Designing a minibinder for cold shock-like protein CspD

The target is the bacterial cold shock-like protein CspD.

Target sequence: MATGIVKWFNNAKGYGFVTPDDGEQDVFVHFSAIEMDGYRTLKEGQRVEFEVEHGPKGLHAQNLHAAASAS

Starting binder sequence: GPSEKDILKPVVKDLMNRIAKKLLGKDTYKNVSELSEISKYMKKNPDKVIEEVKKKYKDNPDVRKIVKSLSGKQLWDKIMDAAGDVIEDFMNSN

Folding the sequences together gives this model.
């Protein structure tokens, strides 16, 4: 389980990138990896929790969901 | 005939490779980290990306038709749609 911040996400095309809090490399997010009801959308700067899968092209997010507010 | 998507996708793929050369010193991008940097550049520089499409691909009559028929914002939206398709193909390739 990793945590991080959405770097950017294109809601129309359903893809984007997250920057892990403790990782060196950005992680690709496809909308199919987002675990939430209704709209699978993300906002720049949103905190997320996800699993990191190592693929041939780099890191993929899996089971991504919104993180609880730290406030 | 080919759709706007079929026309713009190879154009944007070539443009992303040109950006890879400019930003990374490489002929193309090879991984998620490089792709993230190229995409960030495009998103931060919409006017420059639009100008490159208009200028560098003007000899393609299909591209000329699309550029003439769309406003700057419409063209930008189509370019970013095509970039998404290029990215999806890259991530799904062997």
């Amino acid at each position: 389980m990793a945590t991080g911040i959405v770097k950017w996400f294109n809601n129309a095309k359903g893809y984007g990138f997250v920057t892990p809090d403790d990782g060196e490399q950005d992680v690709f997010v496809h909308f199919s990896a987002i675990e939430m009801d209704g709209y699978r959308t993300l906002k720049e700067g949103q905190r997320v929790e996800f699993e990191v899968e190592h693929g041939p092209k780099g890191l993929h997010a899996q089971n991504l969901h919104a993180a609880a507010s730290a406030s | 005939g080919p759709s706007e998507k079929d026309i713009l996708k190879p154009v944007v793929k070539d443009l992303m490779n040109r950006i890879a050369k400019k930003l990374l010193g490489k002929d193309t991008y090879k991984n998620v980290s490089e792709l993230s940097e190229i995409s960030k550049y495009m998103k931060k520089n919409p006017d420059k990306v639009i100008e490159e499409v208009k200028k560098k691909y003007k000899d393609n009559p299909d591209v000329r038709k699309i550029v003439k028929s769309l406003s700057g914002k419409q063209l930008w939206d189509k370019i970013m749609d095509a970039a998404g398709d290029v990215i999806e193909d890259f991530m799904n390739s062997n």

Every structure and binding verdict here comes from computation, not from experiment.

1. S36F is predicted to be strongly unfavorable for binding CspD. In the starting design, our first baseline, this serine on the binder's helix 2 hydrogen-bonds to the target's K7 and D26 and rests against its F17. Phenylalanine removes the hydroxyl and adds a large ring, and the binder no longer settles into a reliable position. Lost hydrogen bonds and crowding are both plausible causes. S36 stays.

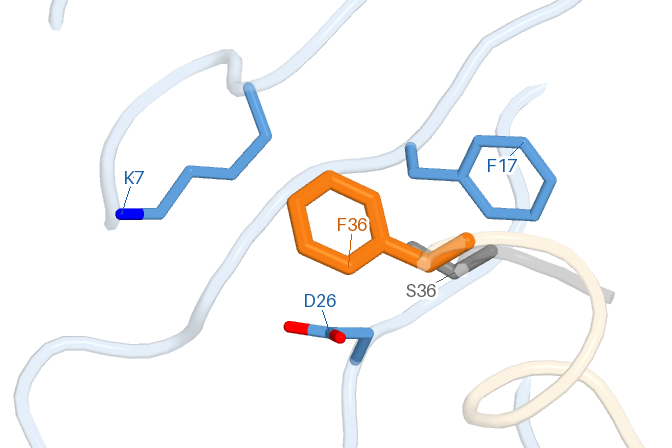
S36F, with the old side chain in gray, the new one in orange, and the target's K7, F17 and D26 in blue. These views use one predicted model apiece and draw its polar contacts as dashes; the text counts only contacts that most of the models share.

2. Built from the baseline, the I50V design is predicted to bind neither more strongly nor more weakly. The swap trims one carbon from a side chain on helix 3, where neither residue keeps up any contact with the target. Elsewhere, the binder's I87 picks up packing against target W8, while its E37 loses a salt bridge to target K7. The swap is not kept.

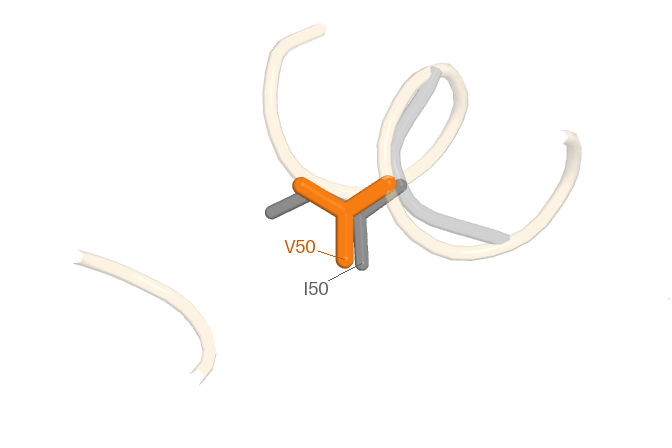
I50V, with the old binder laid onto the new pose and no target residue near enough to draw.

3. The modelled grip of the S36W design on the target loosens sharply. Tryptophan is even larger than phenylalanine, and again no dependable bound arrangement emerges. The space that serine occupies between the target's K7, F17 and D26 seems to suit a small polar group much better than an aromatic ring. The baseline is unchanged.

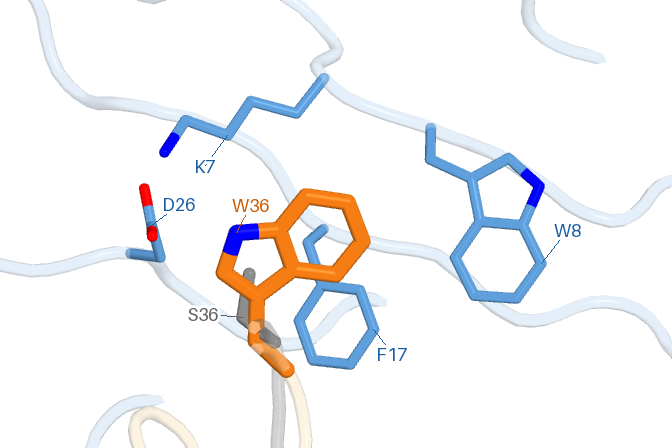
S36W beside the target's K7, W8, F17 and D26.

4. V32F is computed to be unfavorable for binding. The valine, on helix 2, nestles against the target's F17, V27, F28 and G58, and its backbone hydrogen-bonds to the backbone of target K57. With phenylalanine, the binder's placement becomes uncertain. A bond between backbones needs the chains to come close, so a bulky ring may hold them too far apart. The swap is dropped.

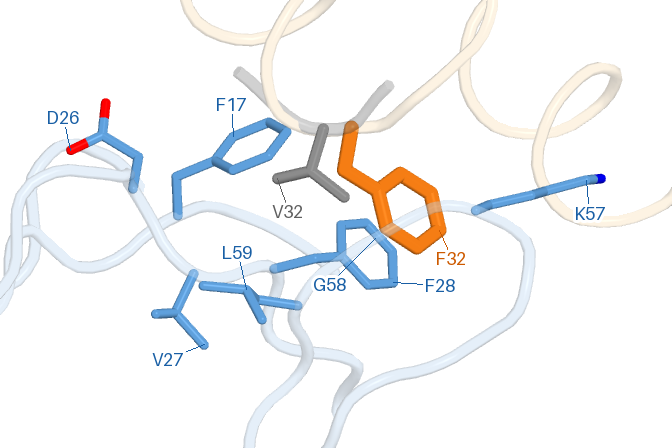
V32F among target residues including F17, V27, F28, K57 and G58.

5. The N31V+S36W design, made from the baseline, is the weaker binder in the prediction. The binder's N31 lies in a loop and only grazes target K57, while replacing S36 again removes the hydroxyl that bonds to target K7 and D26. The setback is smaller than with S36W alone, but there is no trustworthy model of the complex to explain why. Neither swap is kept.

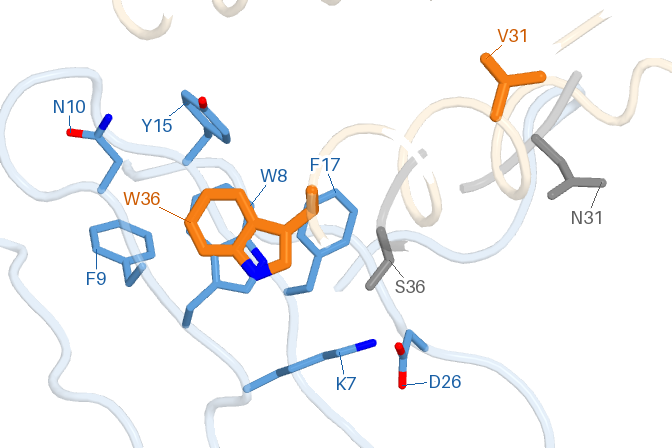
N31V+S36W laid onto the earlier design's pose, with target residues including K7, W8, F17 and D26.

6. The predicted grip of the N94D design neither tightens nor loosens. The binder's last residue only brushes target K57, whether it is asparagine or aspartate. A negative charge near a lysine might look useful, but no salt bridge forms, perhaps because a chain end is too mobile to hold one. The baseline keeps N94.

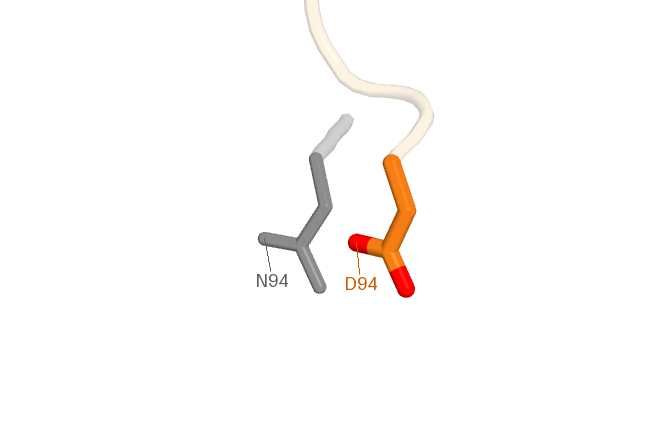
N94D, with no target residue close enough to be shown.

7. V32S+I87A comes out as unfavorable for predicted binding. In the baseline, the binder's V32 lies against target F17, V27, F28 and G58, and its I87, on helix 5, meets target Y15 and F28. Both swaps take hydrophobic surface away from this aromatic patch, and the binder finds no convincing position. Because they arrive together, the loss cannot be pinned on either one. The baseline stands.

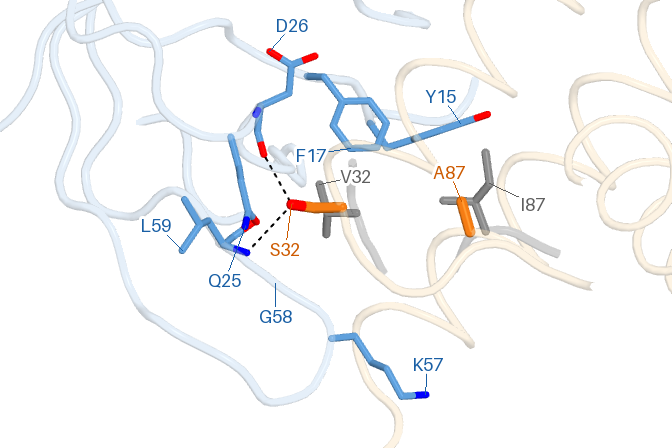
V32S+I87A with target residues including Y15, F17, D26, K57 and L59.

8. Derived from the baseline, the D85K design is expected to be neither a stronger nor a weaker binder. The aspartate on helix 5 forms a salt bridge with target K13, and lysine replaces that pairing with two neighboring positive charges. That sounds costly, but lysines are flexible and water screens exposed charges, which may be why the reversal matters so little. D85 remains.

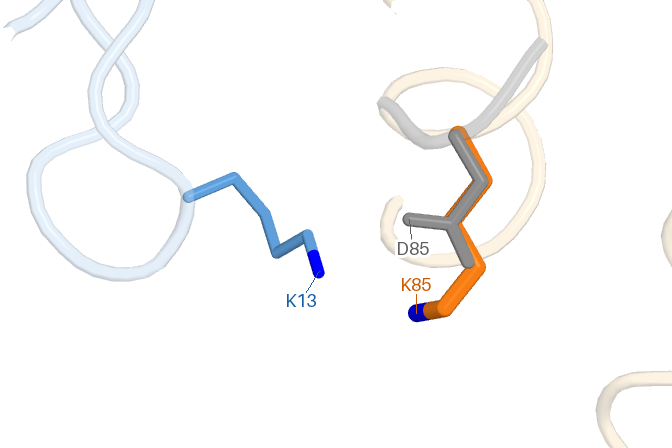
D85K next to the target's K13.

9. The computed grip of the S39G design on the target tightens. The serine on helix 2 leans against target W8. Glycine has no side chain and hardly reaches that ring, but the binder's neighboring K40 now packs against it. Removing the serine may let the tryptophan settle against the long hydrocarbon stem of the lysine, a gain that could outweigh glycine's usual cost in a helix. S39G becomes the baseline.

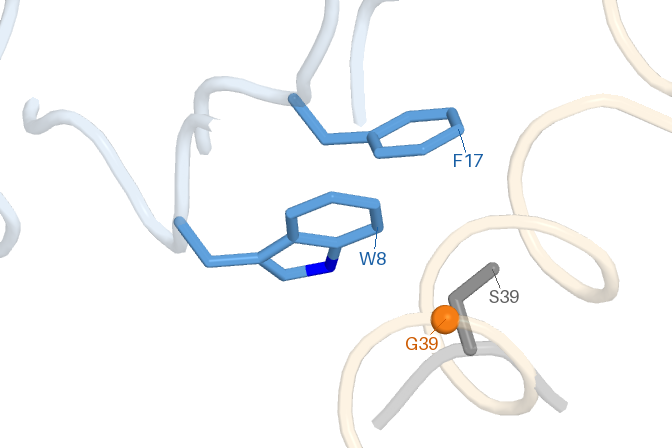
S39G with the target's W8 and F17.

10. N31E+S36V is predicted to be strongly unfavorable against the new baseline. The binder's loop residue N31 makes only glancing contact with target K57. Its S36 hydrogen-bonds to target K7 and D26 and now also has a backbone hydrogen bond with target W8. After the swaps, no clear binding mode remains. Valine is branched and lacks a hydroxyl, so the result fits the earlier losses at position 36, though N31E may contribute. Both are discarded.

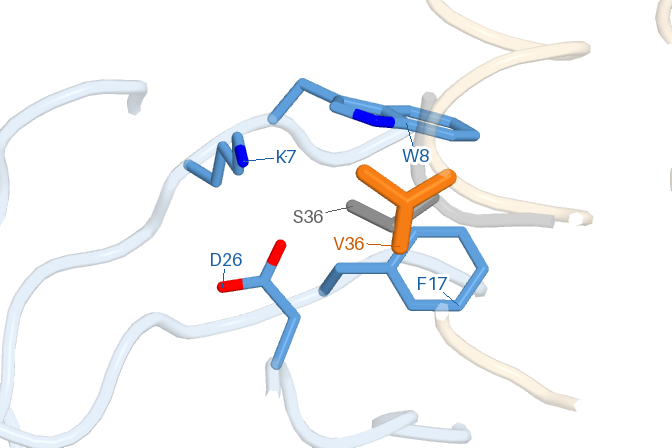
The S36V swap near the target's K7, W8, F17 and D26.

11. The K40G design, built on the baseline, is modelled as binding about equally well. The lysine on helix 2 lies along target K7 and W8, whereas glycine just skims W8. The binder's E37 also loses both its salt bridge to target K7 and its unfavorable closeness to target D26, changes that may partly cancel. The result suggests that lysine packing is not the whole explanation for the benefit of S39G. K40 is retained.

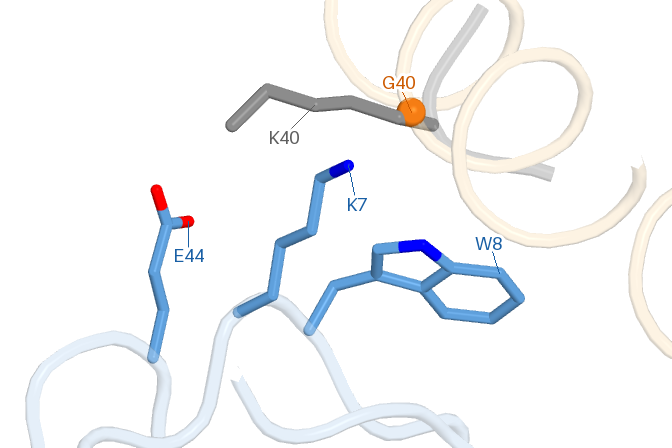
K40G alongside the target's K7, W8 and E44.

12. With K30Y, the predicted grip on the target stays about the same. This binder loop position sits at the fringe of the interface, where lysine and tyrosine alike scarcely reach target K57. An aromatic ring generally needs a surface to lie against before it can help, and this one gains none on the target. The swap is left out.

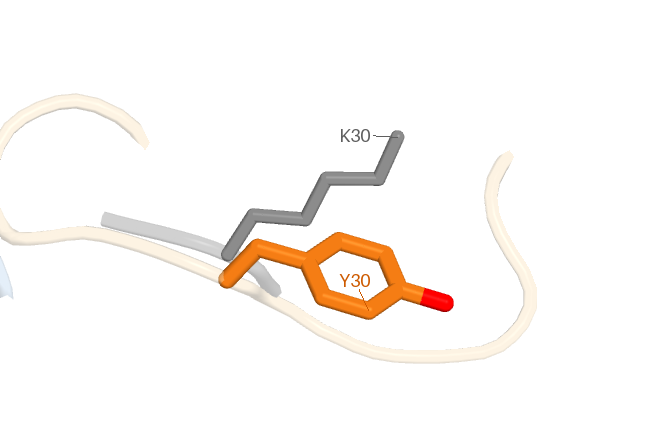
K30Y, with no target residue within drawing distance.

13. E37Y is unfavorable for modelled binding. The glutamate on helix 2 forms a salt bridge with target K7, although it also sits near the negative charge of target D26. Tyrosine gives up both interactions and makes only faint contact with K7. The lost bridge is a tempting explanation, but it also disappears in the K40G design at no evident cost, so the contacts do not fully explain this result. E37 stays.

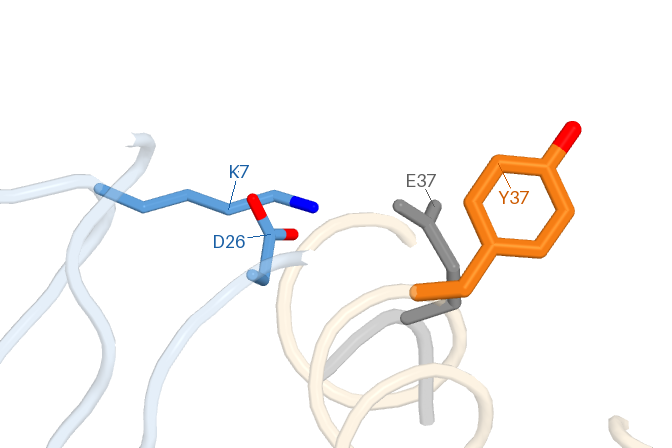
E37Y with the target's K7 and D26.

14. Made from the baseline, the I87Y design is predicted to be a much weaker binder. Isoleucine on helix 5 touches target Y15 and F28, and tyrosine keeps both while also reaching target W8 and F17. Touching more residues evidently does not guarantee a better fit. The rigid ring may crowd the aromatic patch, or its hydroxyl may be poorly accommodated there, though the contacts alone cannot say. The swap is rejected.

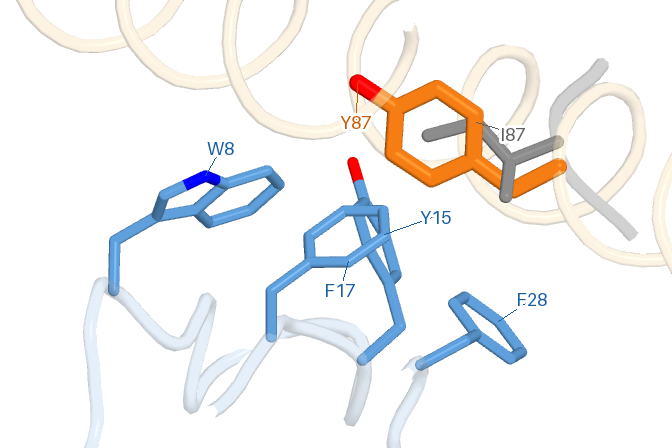
I87Y among the target's W8, Y15, F17 and F28.

15. The expected grip of the L35R design loosens greatly. The leucine on helix 2 makes a hydrophobic contact with target F17, and with arginine in its place the binder cannot be positioned with any certainty. A likely reason is that a long, charged side chain would have to shed water to occupy a spot suited to a nonpolar one. The baseline keeps L35.

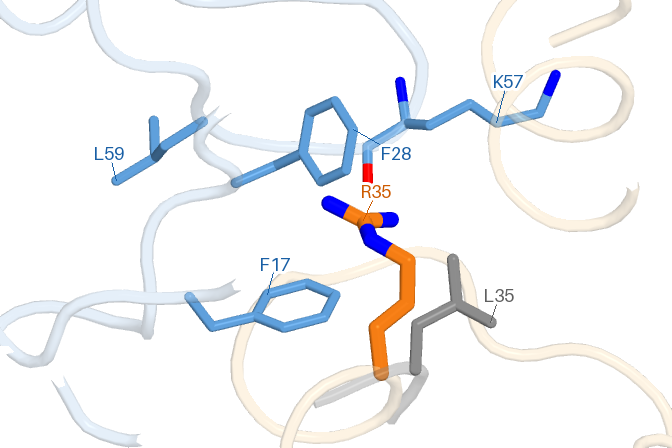
L35R laid onto the earlier design's pose, with the target's F17, F28, K57 and L59.

16. I87Q is computed to be highly unfavorable for binding. Isoleucine offers a purely hydrocarbon surface to target Y15 and F28. Glutamine is not very different in size, but it ends in a polar amide, and the design has no well-defined place on the target. Burying that amide among rings without good hydrogen-bond partners is probably expensive. The baseline is unchanged.

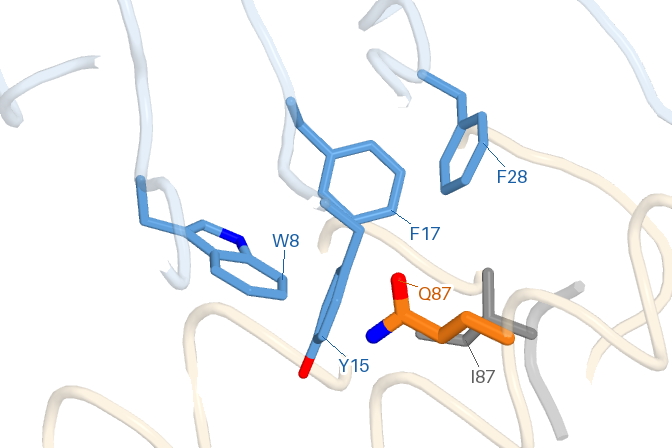
I87Q beside the target's W8, Y15, F17 and F28.

17. The I87M design, built from the baseline, is predicted to be the stronger binder. Methionine keeps the contact with target Y15 and trades target F28 for F17. It is nonpolar like isoleucine but unbranched and flexible, and its sulfur tends to sit well against aromatic rings. It may therefore follow the shape of this patch without the rigid bulk of tyrosine or the polarity of glutamine. I87M joins S39G in the baseline.

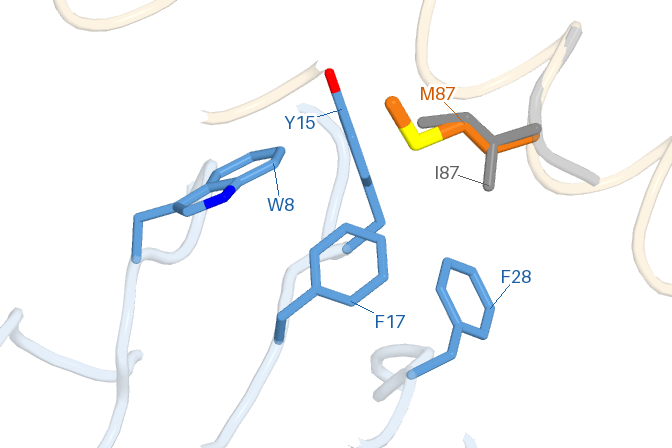
I87M with the target's W8, Y15, F17 and F28.

18. The modelled grip of the M80T design on the target loosens. Methionine and threonine at this helix 5 position both show a backbone hydrogen bond with target Y15, so the contacts do not account for the difference. Threonine is shorter and less suited to helices, and it might disturb the binder's own packing. M80 stays.

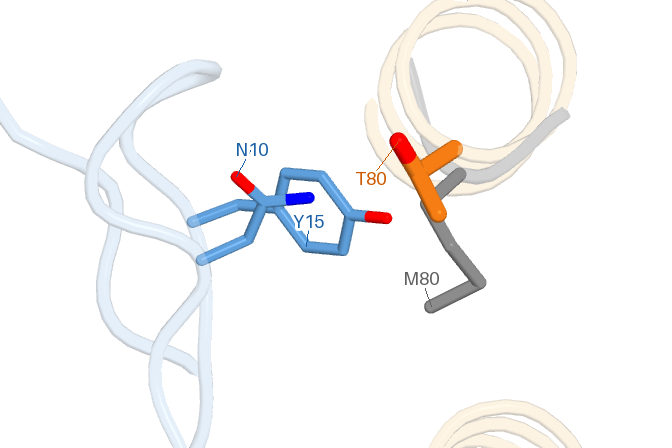
M80T near the target's N10 and Y15.

19. V32S+W76F is favorable for predicted binding. At binder position 32, serine gives up valine's packing against target F17, V27 and F28, but hydrogen-bonds to the backbone of target D26 and L59. It keeps the backbone bond to target K57 and the contact with G58. The binder's S33 also gains a hydrogen bond to the backbone of target D26, and its M91 gains packing against target G58 and a backbone hydrogen bond with H60. Position 76, on helix 5, has no lasting target contact as either tryptophan or phenylalanine. The new bonds are a plausible source of the gain, but neither swap is tested alone, and W76F could act through the binder's fold. V32S lost ground when paired with I87A, so its context appears to matter. Both swaps are carried forward.

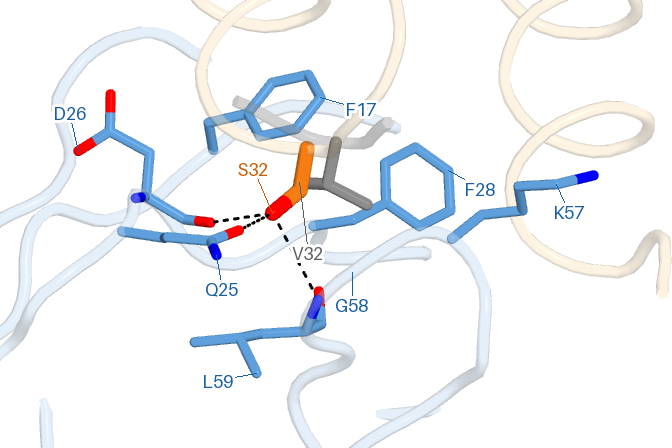
The V32S swap among target residues including F17, D26, K57, G58 and L59.

The best design overall is V32S+S39G+W76F+I87M. It is predicted to bind far better than the starting design, and its interface is modelled with confidence.

Final binder sequence: GPSEKDILKPVVKDLMNRIAKKLLGKDTYKNSSELSEIGKYMKKNPDKVIEEVKKKYKDNPDVRKIVKSLSGKQLFDKIMDAAGDVMEDFMNSN

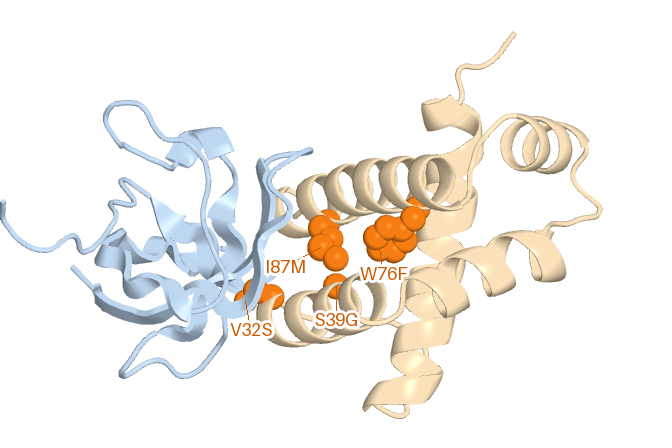
The whole final complex, with the target in pale blue, the binder in pale orange, and the side chains that differ from the start as orange spheres.

So what does CspD want from a binder? The predictions favor two helices that cover the aromatic residues on its strands, W8, Y15, F17 and F28, with nonpolar side chains of the right shape. The binder's L35 meets target F17, and its M87 reaches target W8, Y15 and F17 in the final complex. Flexible methionine is the best residue tried at position 87. The binder's M91 covers target F28, G58 and H60, although no swap tests it, and methionine is preferred to threonine at binder position 80.

Where helix 2 comes close to the target, the predictions favor small residues. Serine at binder position 36, hydrogen-bonded to target D26, beats every design that replaces it. Glycine at 39 does better than serine beside target W8. Serine at 32 can bond to the target's backbone, with the caveat that the gain is seen only together with W76F, in a binder already carrying G39 and M87. Among the binder's charged positions, glutamate is favored over tyrosine at 37, while reversing the charge at 85 or removing it at 40 changes little, as do the swaps at the outlying positions 30, 50 and 94.

The predictions argue against aromatic rings at binder positions 32, 36 and 87, arginine at 35 and a polar amide at 87. Although the target's face is rich in rings, they favor meeting it with leucine and methionine, and with small side chains wherever the two backbones draw close.